Minibinder variants against a bacterial 4a-hydroxytetrahydrobiopterin dehydratase

The target was a bacterial 4a-hydroxytetrahydrobiopterin dehydratase, or possibly one domain of it: MARNTKALSDSQIKKLAPTWRVKKKQLYKKFIFSNFSDALGFIVQIGVEAERLDHHPTIHNTYNKVEIYLSTHSINGLSTLDIKLADNIDNI

The starting binder was an 89-residue miniprotein: SRLERAARRLLNFLLREGALDEVKVVEDAVAEFEAVRARGGSDKEKRKVVKKMVNSLVPYIISDGERDGAKAEEFIRLLRRLGVEILRN

Every structure and binding effect described here was predicted by computation, and none was measured.

Following R80→I, on helix 4, the binder was predicted to bind the target more strongly. The arginine had rested against the target's G47 and V48, and isoleucine kept both contacts while adding one with target E51. A glycine beside a valine makes a shallow, nonpolar patch on a helix, which probably suited a compact, branched hydrocarbon better than a long, charged side chain. This variant became the incumbent, the design on which further mutations were made.

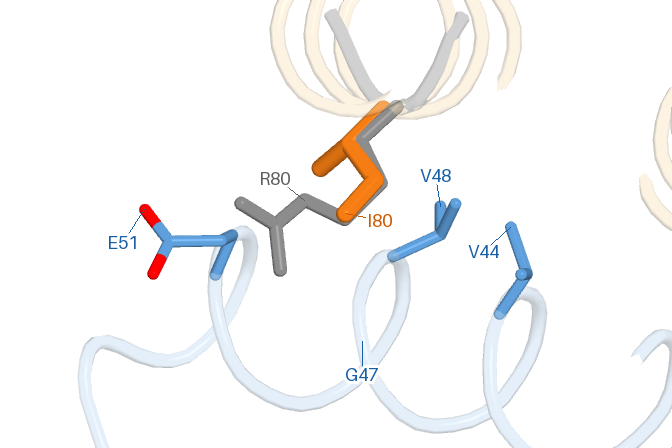
R80→I beside target V44, G47, V48 and E51, with the old side chain in gray, the new one in orange and the target's residues in blue. Only one of the repeated predictions is pictured each time, with dashes for its possible hydrogen bonds; the text goes by what most predictions agree on, which may be fewer bonds.

For N55→D, on helix 3, the computed binding outlook was negative. The asparagine had formed a hydrogen bond with target Q45, whereas aspartate only grazed that residue and target G41. The two side chains are almost the same shape, so the likely cause was the exchange of an amide, which can donate a hydrogen bond, for a charged group that cannot. N55 stayed.

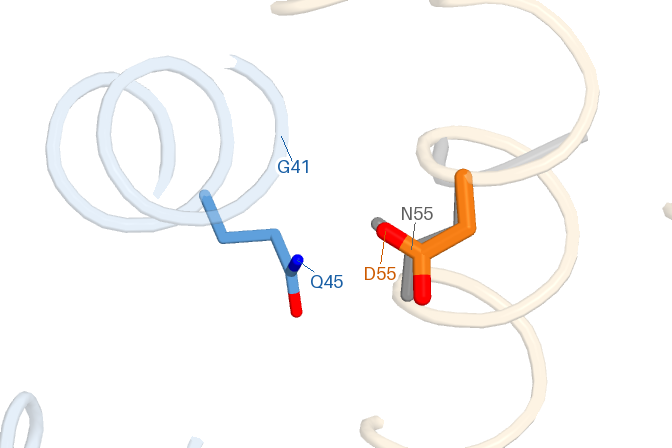
N55→D with target G41 and Q45.

Predicted affinity was compromised by R47→V, also on helix 3. Although it lay near the like charge of target R52, the arginine had made a salt bridge with target E49 and a hydrogen bond to target N88. Valine offered neither and merely brushed the target's E49 and N91. Over on helix 4, the binder's L87 and R88 also lost their respective contacts with target V48 and R52. The long polar side chain seemed to help seat both helices, and it was retained.

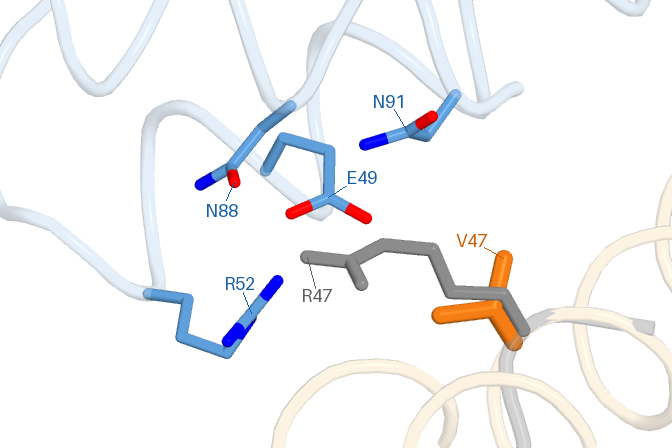
R47→V among target E49, R52, N88 and N91.

After V54→Q, on helix 3, modelled binding was far weaker. The valine had nestled among the target's G41, V44 and Q45, on neighbouring turns of one helix. The glutamine variant could not be placed reliably on the target, so there were no new contacts to interpret. A longer, polar side chain may have been a poor match for a snug nonpolar site, but that remained an inference from the incumbent's structure.

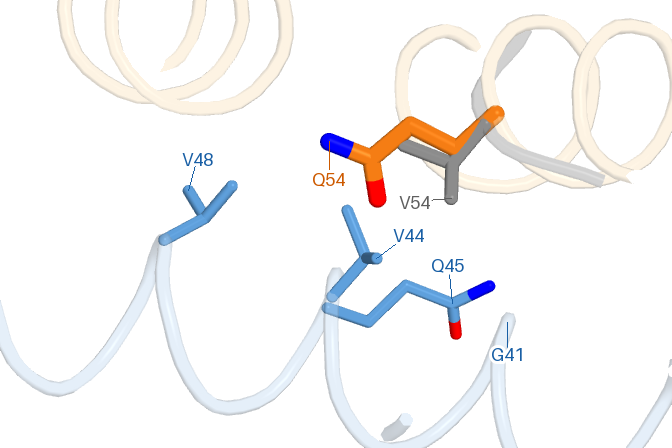
V54→Q with target G41, V44, Q45 and V48.

The predicted outlook for V58→T, one turn further along, was unfavourable. Valine had leaned on target S37, and threonine made a hydrogen bond to it instead. Meanwhile the binder's V84 lost its packing against target E51, and its L87 came away from target V48. A hydroxyl must give up water to bond across an interface, so the new bond probably brought too little to offset the looser fit of helix 4.

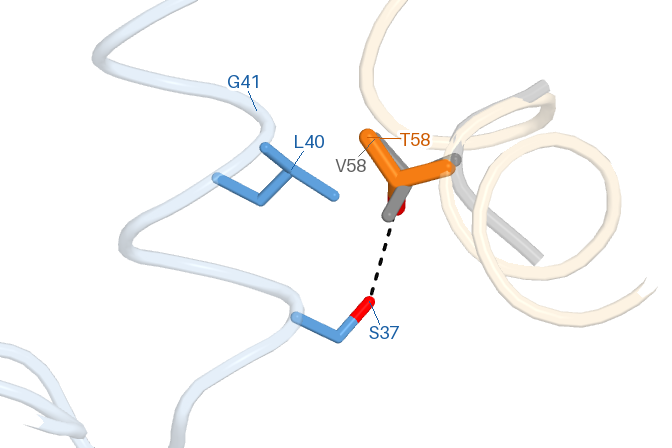
V58→T beside target S37, L40 and G41.

Computed affinity fell with I61→K, on helix 3. The isoleucine had lain against target L40, but lysine found no lasting partner. The surrounding contacts shifted too: the binder's V58 and I62 left target S37, V58 moved onto target G41 and V44, and binder L79 also met V44. This looked like a binder settling differently after losing a hydrophobic contact, without recovering what it had given up.

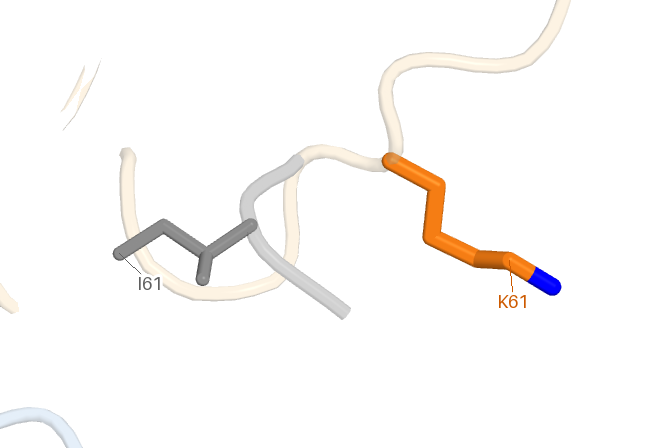
I61→K, with the old binder superimposed on the new pose and no target residue near enough to draw.

With F75→L, on helix 4, the binder was expected to bind about as strongly as before. Neither side chain made a persistent contact with the target, and swapping one hydrophobic residue for another apparently mattered little here. The incumbent kept F75.

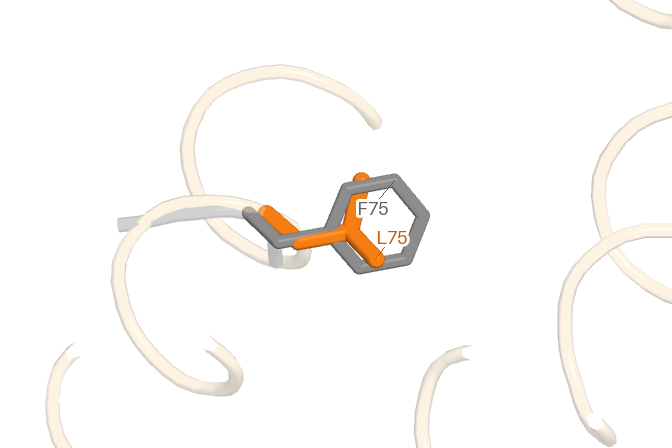
F75→L, with no target residue close enough to be shown.

The modelled outlook for V84→F, on the same helix, was negative. Valine had sat against target V48 and E51. The phenylalanine ring lay on target R52 instead, while the binder's R88 lost its own contact with that arginine. The ring was probably too bulky for the space the valine had filled, so a larger hydrophobic surface did not translate into a better fit.

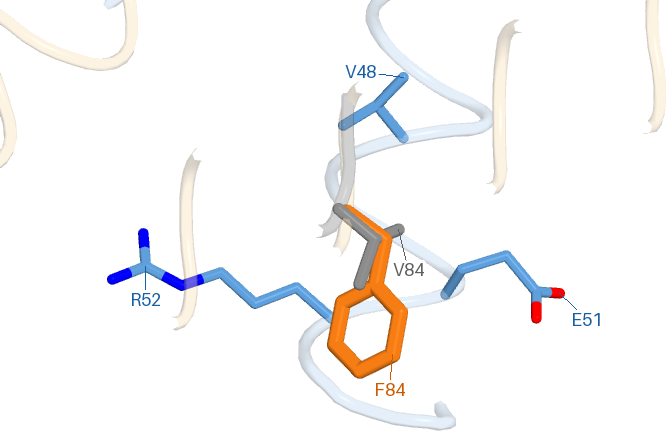
V84→F with target V48, E51 and R52.

Predicted affinity was severely compromised by V54→A. Where valine had fitted against target G41, V44 and Q45, alanine only skimmed the last two, and a new contact between binder L79 and target V44 did not rescue it. Alanine is nonpolar and favours helices, so the loss pointed to the missing bulk of valine's methyl branches.

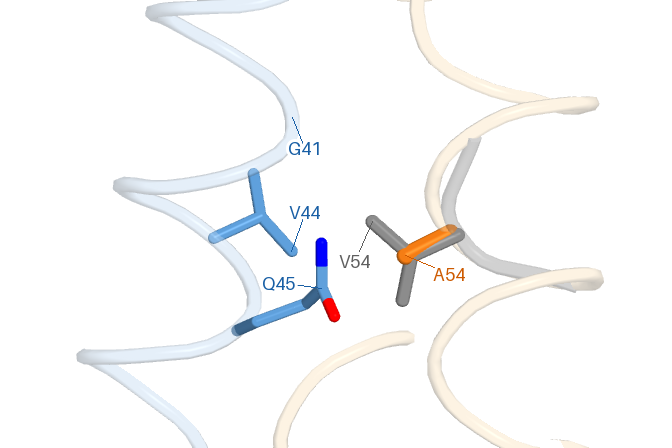
V54→A facing target G41, V44 and Q45.

Following D43→L, on helix 3, the binder was predicted to hold the target more tightly. The aspartate had made no stable contact, and leucine made only a glancing one with target R52. So little contact hardly explained the gain, though removing a charge at the rim or changing the local helix may have contributed. L43 joined I80 in the new incumbent.

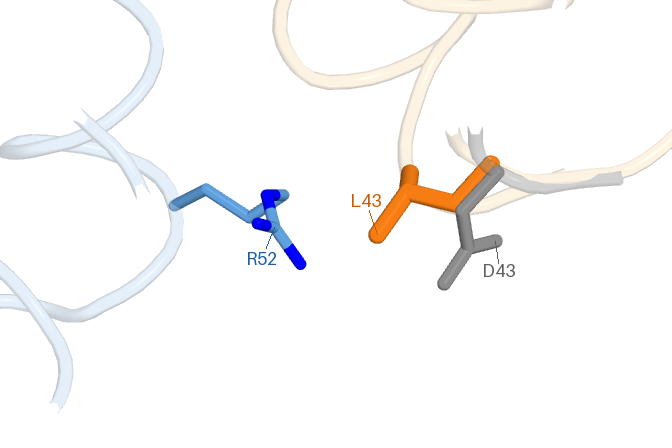
D43→L near target R52.

For V58→H the computed outlook was strongly negative. Histidine kept the valine's contact with target S37 and added one with target G41, so the contacts alone did not account for the drop. Taken with the threonine variant, the result suggested that this position preferred a small nonpolar side chain, and that a polar ring was especially hard to accommodate close to the target's helix.

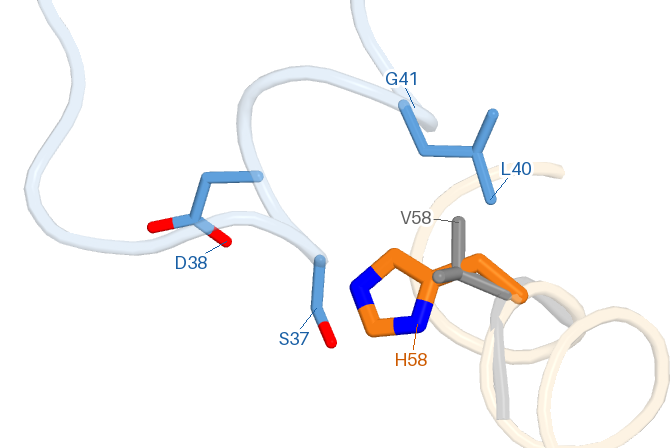
V58→H beside target S37, D38, L40 and G41.

Modelled affinity dropped steeply with V54→S. The valine's close fit against target G41, V44 and Q45 dwindled to faint touches, and binder L79 again picked up target V44. Serine presumably left the site underfilled, as alanine had, while also introducing a hydroxyl. Smaller and longer replacements had now both fared far worse, consistent with a need for valine's size and nonpolar character together.

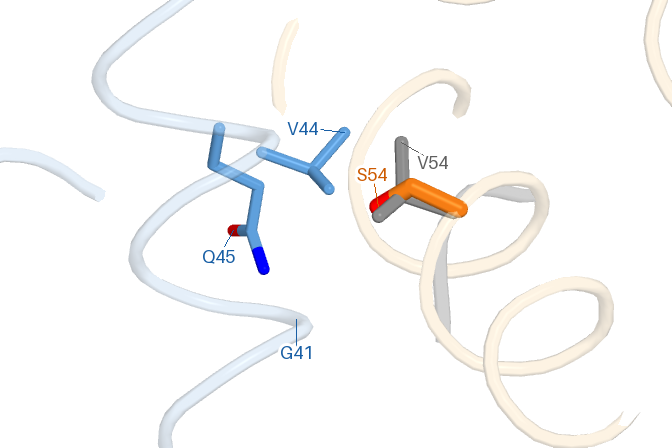
V54→S facing target G41, V44 and Q45.

After K51→T, on helix 3, binding was predicted to be weaker. Lysine had lain along target Q45, and threonine preserved that contact and added a hydrogen bond to it. One turn away, however, binder R47 lost its hydrogen bond to target N88. That trade may have been the cost, and as at position 58, a new hydrogen bond did not ensure a better design.

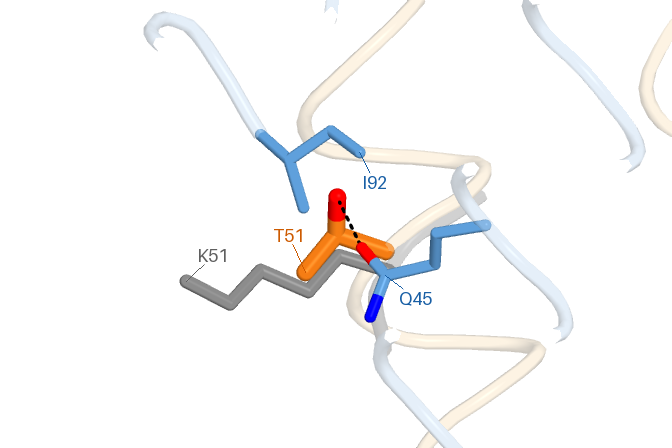
K51→T with target Q45 and I92.

The predicted binding outlook for D64→L, on helix 3, was positive. Neither residue engaged the target steadily, but the binder's V58 regained a contact with target L40 that it had made in the starting design. The benefit therefore seemed indirect. Leucine favours a helix more than aspartate does, and may have steadied this end of helix 3. The incumbent now carried L64 along with L43 and I80.

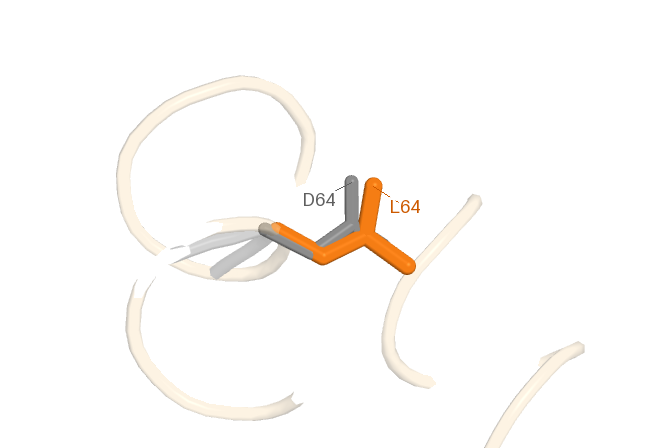
D64→L, with no target residue within drawing distance.

Expected affinity was reduced by V50→N, on helix 3. Valine had made a hydrophobic contact with target V48, which asparagine scarcely reached. Helix 4 of the binder also covered V48, so the mutation probably put an amide into a nonpolar cluster with little to satisfy its hydrogen bonding. V50 was kept.

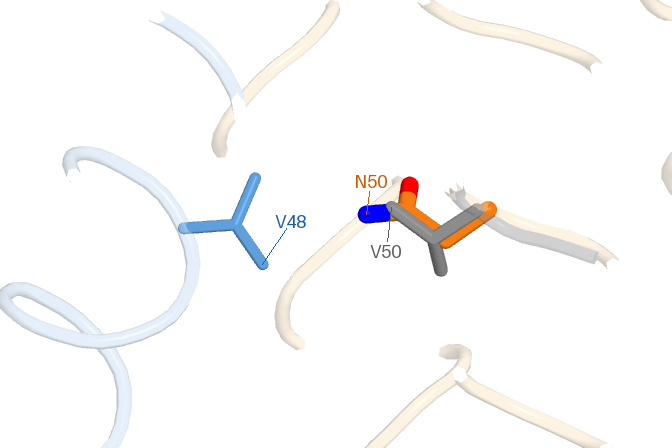
V50→N next to target V48.

Following I80→L, the binder was computed to bind more weakly. Leucine held on to target G47 and V48 but lost the isoleucine's contact with target E51, leaving the same partners that the original arginine had. Because leucine and isoleucine are isomers, the difference most likely came from shape, with isoleucine's branch nearer the backbone fitting this surface better.

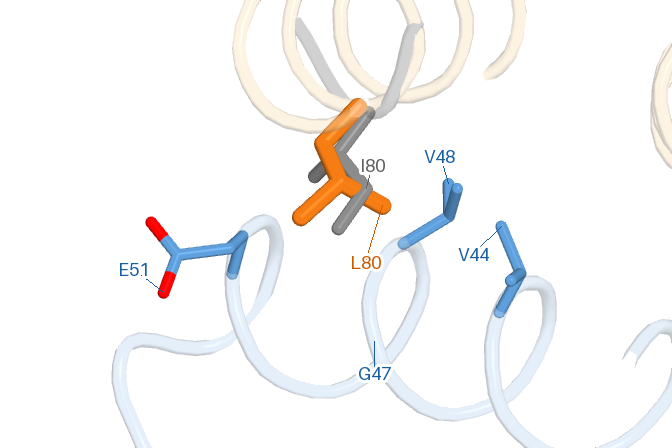
I80→L with target V44, G47, V48 and E51.

For I80→T, the modelled outlook was unfavourable. Threonine, which branches at the same carbon as isoleucine, retained target V48 and E51 but lost target G47. It was probably too short and too polar to cover the whole patch. Of the residues tried here, only isoleucine spanned G47, V48 and E51 together, and it stayed.

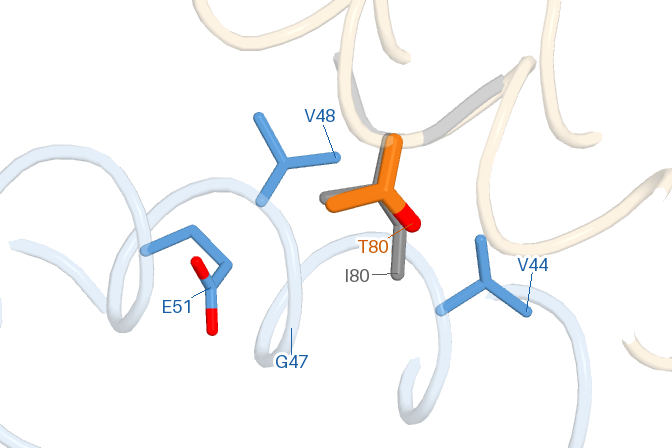
I80→T with target V44, G47, V48 and E51.

The best design overall was D43→L/D64→L/R80→I, which had a confidently modelled interface and was predicted to bind far better than the starting binder.

Its sequence was: SRLERAARRLLNFLLREGALDEVKVVEDAVAEFEAVRARGGSLKEKRKVVKKMVNSLVPYIISLGERDGAKAEEFIRLLIRLGVEILRN

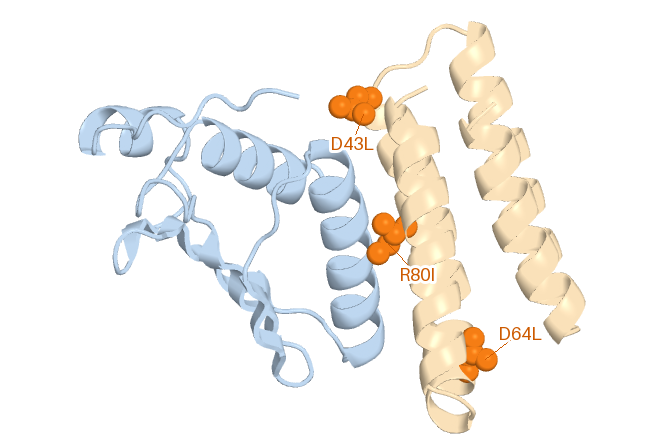
The whole final complex, with the target in pale blue, the binder in pale orange and the side chains from D43→L/D64→L/R80→I as orange spheres.

The predictions favoured a binder that laid closely fitted aliphatic side chains from two helices along the target's helical stretch from F36 to R52. On binder helix 3, V54 against target G41, V44 and Q45 tolerated none of the replacements tried. Around it, the preferred residues were a valine at 58 over target S37 and L40, a valine at 50 on target V48, and isoleucine rather than lysine at 61. On helix 4, the β-branched I80 and V84 best suited the surface around target V48 and E51. The binder's I62, on target F36 and L40, and its L87 and R88, around target R52, extended the interface but were never varied.

The favoured polar contacts were binder R47 with target E49 and N88, and binder N55 with target Q45, with K51 lying alongside. Leucine was preferred to aspartate at binder positions 43 and 64, despite little or no direct contact. The predictions argued against shrinking V54, putting large rings at 58 or 84, placing polar groups at the nonpolar contacts, and accepting a new hydrogen bond at the expense of existing interactions.